A nanobody against a Marivita rhodanese domain-containing protein

The binder covered a patch of this Marivita rhodanese domain-containing protein where a short strand lies among helices and loops, offering exposed backbone, nonpolar side chains and some acidic ones. All structures and binding outcomes here came from computer prediction, and none was measured experimentally.

Target sequence: MVSVRRSVIAAAIAAGGSVSAQSAAITENANAFKFSMNGVEMLITRSGPTCPSSCIQPMTPAAGVETLGELEVIAFLQNAVSNGTGLLIDVRMPATFSSGSVPGAVNVPVATFQPENPYRADLLSALGVSNPETSPNFAAAFSLAIFGSGPDDVSARDAIQHLLAAGYPPGKIKYYRAGASTWSALGLNIAVGQ

Starting nanobody sequence: DVQLVESGGGSVQAGGSLRLSCAASGKTFNLLAVGWFRQAPGKEREGVAAGLTTSDKTYYADSVKGRFTVSLDNAENTVYLQMNSLKPEDTALYYCAADRSLQLPSLDKDNYYYWGQGTQVTVSS

Predicted starting complex, target first:
């Protein structure tokens, strides 16, 4: 005898009802935002898939990490990279980097940042962190701007989250979410043949 | 598209010093890792010393720590290996290597794409 089928939401047994698209988060903690304009309540919602399915949703990689557009990346190159205090990091695979990247970028593939990497202390030392295995000191550590292939590529976010978990200061990390594909689509030049 | 040319090798008595140079040319603007490797007859090529073009961090094999120093002159696209207190077991063909990606560990030969032809160092007892 019946366990009745619930209504659409009521039948969302589960988990969520229906489903990924209808429960489309705008951020991890919010499916909608409200504001008032001239006494009228307005609502912002999202439809579409959520991570891990497509990962094209509004996000920041973490609190305190600034997201950059292309003009801010250019400024970072002209100041921090040019002064030797910053690195623009392409986290894509070496073969993809070699086929073309943002001018001035260096390549540190995303897997290098994983906590299980036995050479993680060497990576942190290469980024200017002293005593990385004991009492990490970030005073001389590079400011970083980190990117991958595009907005749907989670590799740069993952690298940032691993750096933060290692104690890297959020204020020393910047995120270029639009990535190499957008840089190229906007007609900005690509450094090829490295 | 990148060429590496070593120089400075030669013969020296034990306890002596030599300085190797590696001139890089071509599309060098985004080389990130540079290193020195050596191969003695009948042995595998081994890492000796390495550095990064973007920092002053350096790495050394245990067998050469305190005796060898790697340094980089980015303005001249040149990498140096200062070898002091040389021993007969340092006798080898010394290679310069470079790569555009930071693939760790820095003394692993498989993490380097560009290689020079080598320069011979011979240390007599």
């Amino acid at each position: 005898m019946v366990s009745v089928r619930r209504s659409v939401i009521a039948a969302a047994i589960a988990a969520g009802g229906s489903v990924s698209a209808q429960s489309a988060a705008i951020t991890e903690n919010a499916n909608a935002f409200k504001f008032s304009m001239n006494g009228v309540e307005m609502l912002i919602t999202r439809s579409g898939p959520t991570c891990p399915s497509s990962c094209i949703q509004p996000m920041t990689p973490a609190a305190g990490v600034e997201t950059l557009g292309e003009l801010e990346v250019i400024a970072f190159l002209q100041n921090a990279v040019s002064n030797g205090t910053g690195l623009l990091i392409d986290v894509r695979m070496p073969a993809t980097f070699s086929s073309g990247s943002v001018p001035g970028a260096v390549n540190v593939p995303v897997a290098t940042f994983q906590p299980e990497n036995p050479y993680r202390a060497d990576l942190l030392s290469a980024l200017g962190v002293s005593n990385p295995e004991t009492s990490p000191n970030f005073a001389a550590a590079f400011s970083l701007a980190i990117f991958g292939s595009g907005p749907d590529d989670v590799s740069a976010r993952d690298a940032i989250q691993h750096l933060l978990a290692a104690g890297y200061p959020p204020g020393k990390i910047k995120y270029y979410r639009a990535g190499a594909s957008t840089w190229s689509a906007l007609g900005l030049n690509i450094a090829v043949g490295q | 598209d990148v060429q590496l040319v070593e120089s400075g090798g030669g013969s020296v008595q034990a306890g002596g010093s030599l300085r190797l140079s590696c001139a890089a040319s071509g599309k060098t603007f985004n080389l990130l890792a540079v290193g020195w490797f050596r191969q003695a007859p009948g042995k595998e090529r081994e890492g000796v010393a390495a550095g990064l073009t973007t920092s002053d961090k350096t790495y050394y094999a245990d067998s050469v720590k305190g005796r060898f120093t790697v340094s980089l002159d980015n303005a001249e696209n040149t990498v140096y290996l200062q070898m002091n207190s040389l021993k007969p077991e340092d006798t080898a063909l010394y290679y310069c290597a470079a790569d555009r990606s930071l693939q760790l560990p820095s003394l692993d030969k498989d993490n380097y794409y560009y290689w020079g032809q080598g320069t011979q160092v011979t240390v007599s007892s």

Residues are numbered sequentially along each chain, not by an antibody scheme. Every round made changes to the working design, the best nanobody so far, and was compared with it.

Round 1. S55V replaced a CDR2 serine that only grazed the target's A126. The change was predicted to be harmless but no help, and was not kept. Valine settled against A126, and the binder's Y113 gained contact with target Q194, but this extra packing apparently counted for little.

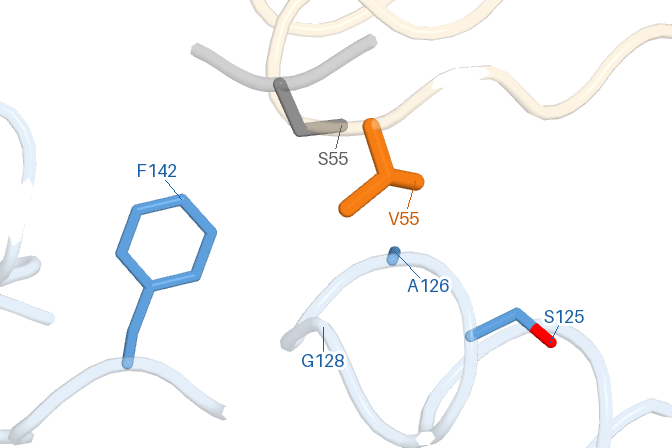
S55V beside target S125, A126 and F142, with the old side chain gray, the new one orange and target residues blue. Each close-up shows one of several predicted models, with close polar atoms joined by dashes; the text counts only contacts that most of the models share.

Round 2. L32F, Y59G and R100Q altered residues that lay against target V106, D122, and F97 and Q194, respectively. The result was a large predicted loss, and the starting design stayed. No reliable binding arrangement emerged. Added bulk in CDR1, a missing ring in CDR2 or a shorter side chain in CDR3 could each have been responsible.

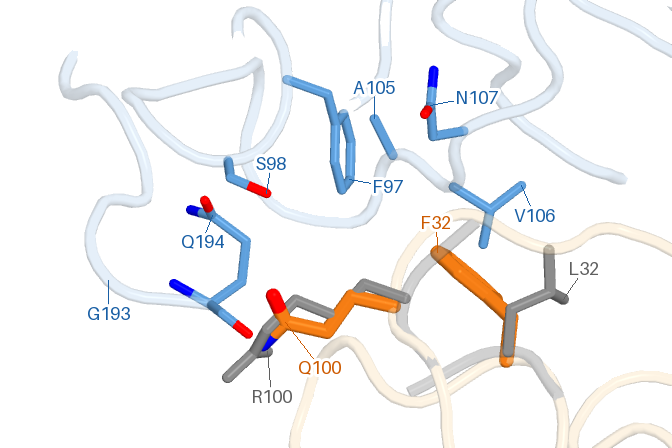
R100Q and L32F near target F97, V106, N107 and Q194.

Round 3. K57R exchanged a CDR2 lysine that just reached the target's S125. It was predicted to be very helpful and became the working design. Arginine lay along target A121, D122 and S125 and formed salt bridges with D122 and E133, while the binder's S55 gained a hydrogen bond to S125. Since both residues are positive, the advantage probably came from arginine's longer reach and broad guanidinium group, which can engage two carboxylates.

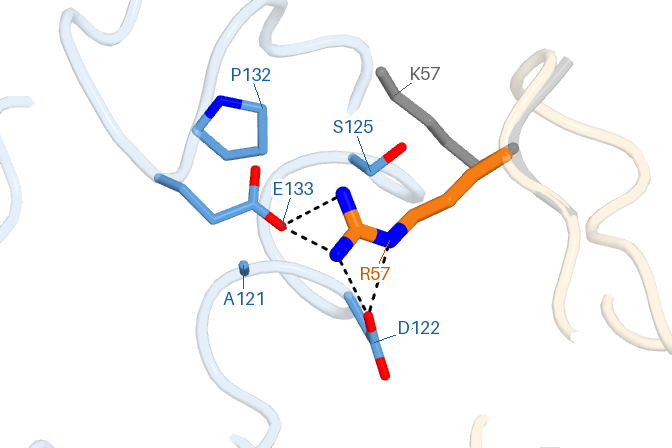
K57R among target A121, D122, S125 and E133.

Round 4. T54V, R57I and Q103L were made together. T54 had hydrogen-bonded to the target's A126 backbone and touched F142, R57 had bridged D122 and E133, and Q103 had rested on P94. The set was predicted to be very harmful and was dropped. The binder had no dependable placement. Valine and isoleucine cannot supply the side-chain hydrogen bond and salt bridges, but no single change could be blamed.

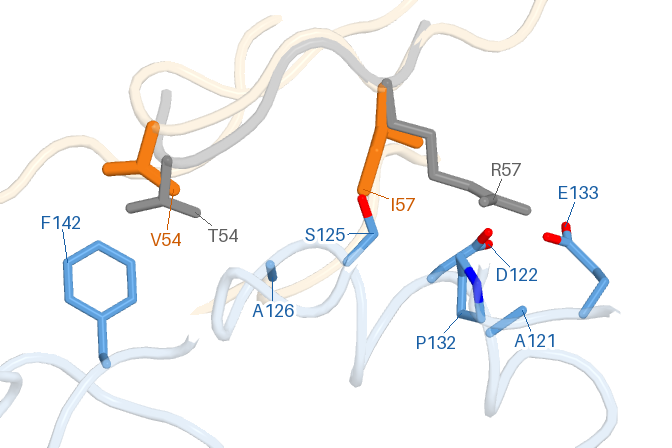
R57I and T54V near target D122, A126, E133 and F142.

Round 5. R57N put asparagine in place of the arginine paired with target D122 and E133. A large predicted loss followed, so arginine remained. The modelled complex was too uncertain to show new contacts. Asparagine can form hydrogen bonds, but it probably lacked the length and charge to join the two acids.

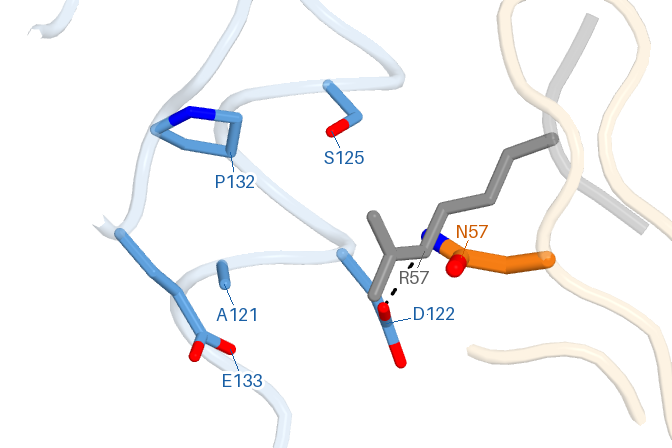
R57N near target D122, S125 and E133.

Round 6. L104F enlarged a CDR3 leucine that sat against the target's Y119 and D122. This brought a predicted gain and was carried forward. Phenylalanine kept both contacts and also reached target T112, suggesting that the flat ring covered this surface more fully. Elsewhere, the binder's N30 gained contact with target V106, and its S101 lost contact with target P94.

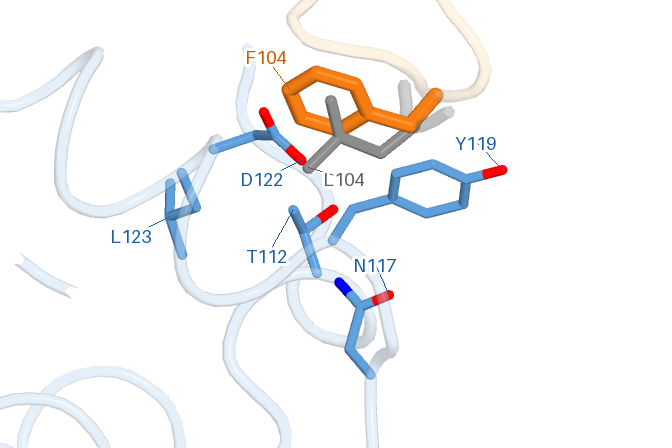
L104F beside target T112, Y119 and D122.

Round 7. N30G, R57K and Y113N changed all three CDRs. N30 had hydrogen-bonded to the target's A105 backbone and touched V106, R57 had held its two salt bridges, and Y113 had brushed target S98 and G193. The combination was predicted to be very harmful and was discarded. The binder shifted, G30 made no lasting contact, K57 only skimmed D122 and N113 only skimmed S98. The binder's S55 also lost target S125, and its L102 lost target L123. Reverting to lysine plausibly contributed, given round 3, though it was not isolated here.

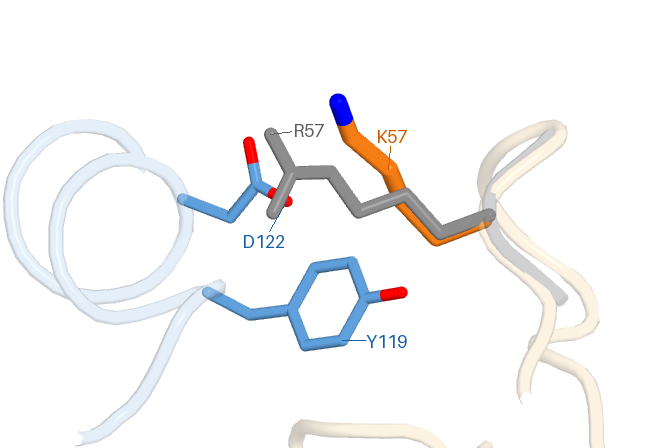
R57K near target Y119 and D122.

Round 8. L52F introduced a ring where a CDR2 leucine met the target's A126. Predicted binding was essentially unchanged, and leucine was retained. Phenylalanine touched the same alanine, while small gains and losses occurred nearby. The position seemed to accept extra bulk without profiting from it.

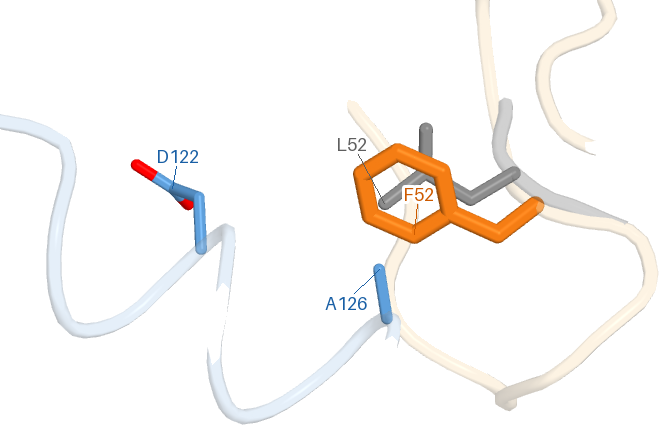
L52F beside target D122 and A126.

Round 9. R57S shortened the side chain that spanned target D122 and E133. The predicted loss was large, and the working design stood. No credible complex was obtained. Serine, like asparagine, was presumably too short and lacked the charge that this acidic site favored.

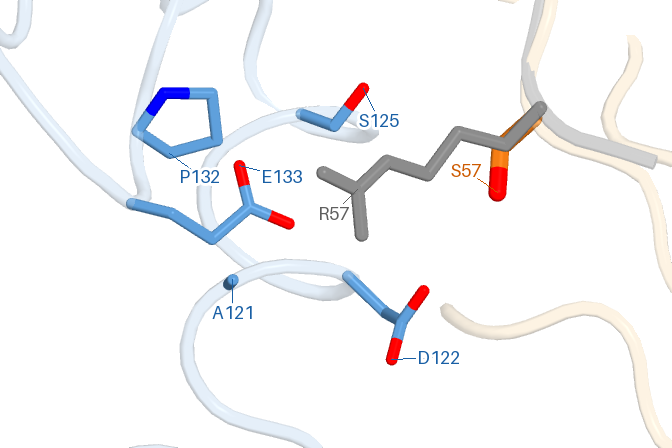
R57S near target D122, S125 and E133.

Round 10. N30G, now alone, removed the CDR1 side chain at the target's A105 backbone and V106. It was predicted to be very harmful and was not adopted. The binder could not be placed with confidence. Losing the asparagine's contacts, or loosening the loop with glycine, might explain this, and the change may also have contributed in round 7.

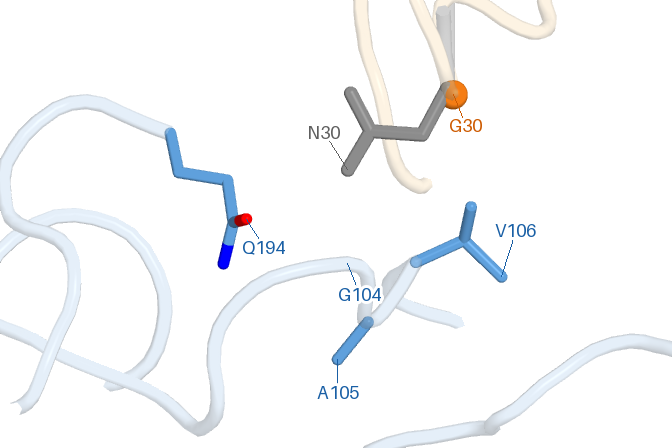
N30G near target G104, A105 and V106.

Round 11. Q103L, also alone, made the CDR3 residue resting on target P94 nonpolar. The outcome was a large predicted loss, so glutamine stayed. Leucine found no stable contact, and the binder's N30, S55 and R57 lost packing against target V106, S125 and A121, respectively. Leucine ordinarily suits a proline surface, so the loop may have presented it poorly.

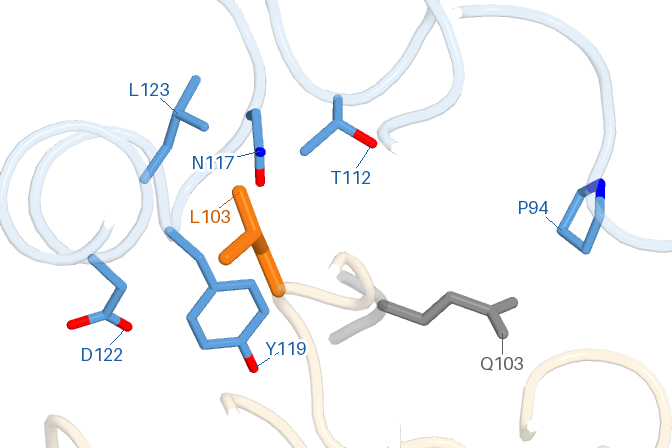
Q103L near target P94, T112 and Y119.

Round 12. N30D replaced the amide that met target A105 and V106 with a similarly sized carboxylate. This was predicted to be very harmful and was set aside. The binder moved, leaving D30 without a consistent partner. Neither aspartate nor glycine has a side chain that donates a hydrogen bond, so both results suggested that the target's backbone needed a donor here.

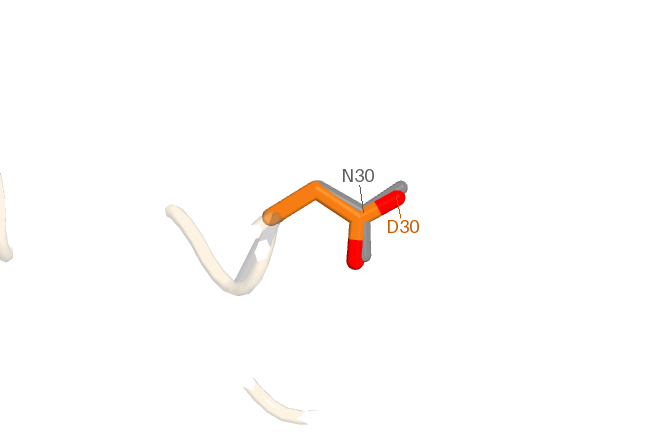
N30D, with no target residue close enough to be drawn.

Round 13. Q103F placed an aromatic ring at the position touching target P94. It gave a large predicted loss and was rejected. With no trustworthy model of the complex, the cause remained unclear, although the ring may have been hard to accommodate in this loop.

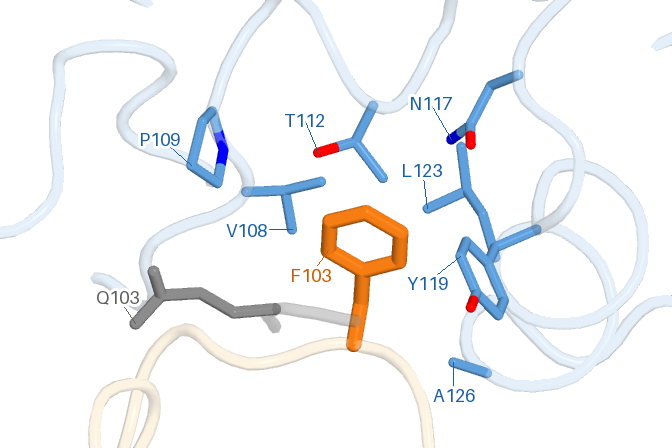
Q103F near target V108, P109, Y119 and L123.

Round 14. R100D, S101M and P105K reworked CDR3. R100 had lain on target F97 and Q194 and shared a backbone hydrogen bond with N107, S101 had hydrogen-bonded to N107, and P105 had touched Y119. Together they were predicted to be very harmful, and none was kept. No convincing bound arrangement remained. The charge reversal, added bulk and loss of a rigid proline could not be separated.

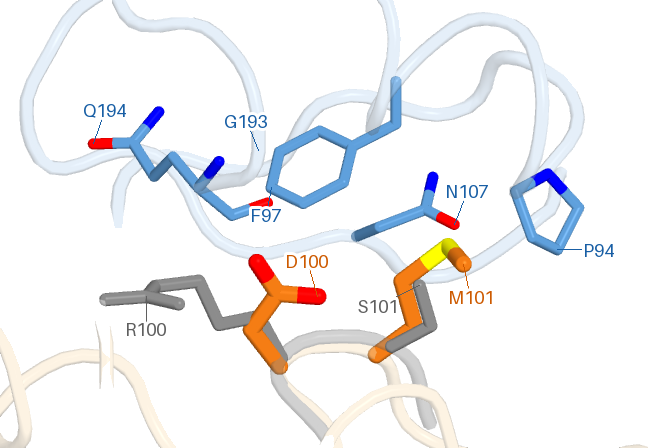
R100D and S101M near target F97, N107 and Q194.

Round 15. A33T, Q103L and S106I combined changes at two positions lacking regular target contact with one at the glutamine on target P94. The trio produced a predicted gain and became the working design. L103 now touched both P94 and P109 of the target, while T33 and I106 still made no sustained contact. Because Q103L alone had been harmful in the same background, one or both companions evidently mattered. They may have adjusted the loops to seat the leucine, but the contacts did not show how.

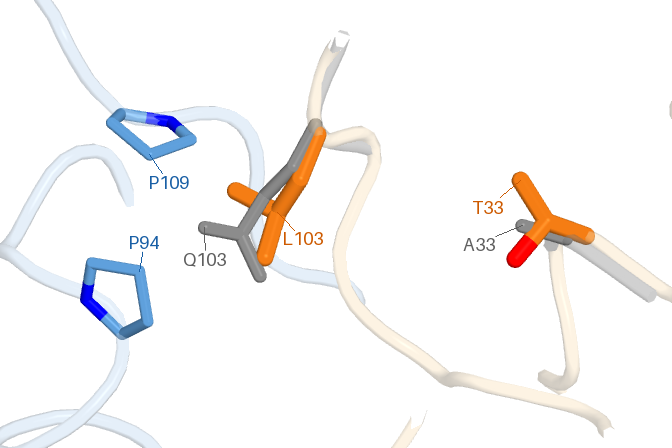
Q103L and A33T, with target P94 and P109.

Round 16. S101A removed the hydroxyl from a CDR3 serine that hydrogen-bonded to and lay against target N107. The change was predicted to be harmless, without benefit, and serine was kept. Alanine preserved the packing but lost the hydrogen bond, which therefore seemed dispensable.

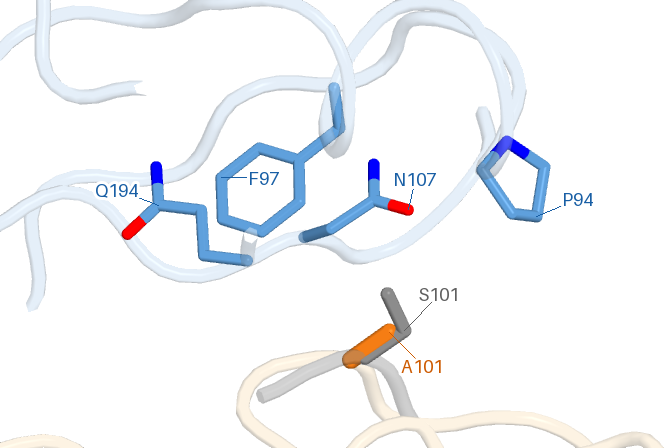
S101A beside target P94, F97 and N107.

The best design was that of round 15, carrying A33T, K57R, Q103L, L104F and S106I. It had a confidently modelled interface and a large predicted gain over the start.

Final nanobody sequence: DVQLVESGGGSVQAGGSLRLSCAASGKTFNLLTVGWFRQAPGKEREGVAAGLTTSDRTYYADSVKGRFTVSLDNAENTVYLQMNSLKPEDTALYYCAADRSLLFPILDKDNYYYWGQGTQVTVSS

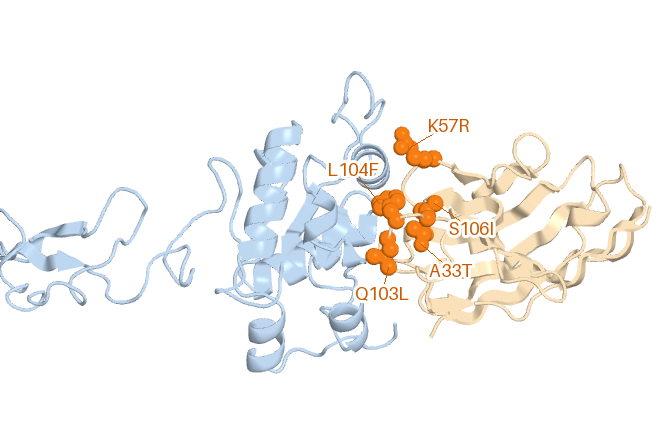
The final complex, with the target pale blue, the binder pale orange and side chains that differ from the start as orange spheres.

Against this target, the predictions favored arginine at binder position 57 to bridge target D122 and E133, asparagine at 30 to bond with the target's A105 backbone, and phenylalanine at 104 against target T112 and Y119. Leucine at 103 suited target P94 and P109 only when accompanied by T33 and I106, whose roles were not separated. The modelled interface also rested on backbone bonds from binder R100 and L102 to target N107, and on binder T54 at target A126, though these were never tested singly. Binder positions 52, 55 and 101 tolerated the nonpolar replacements tried, without gain. The predictions argued against lysine or short neutral residues at 57, glycine or aspartate at 30, and leucine or phenylalanine introduced alone at 103.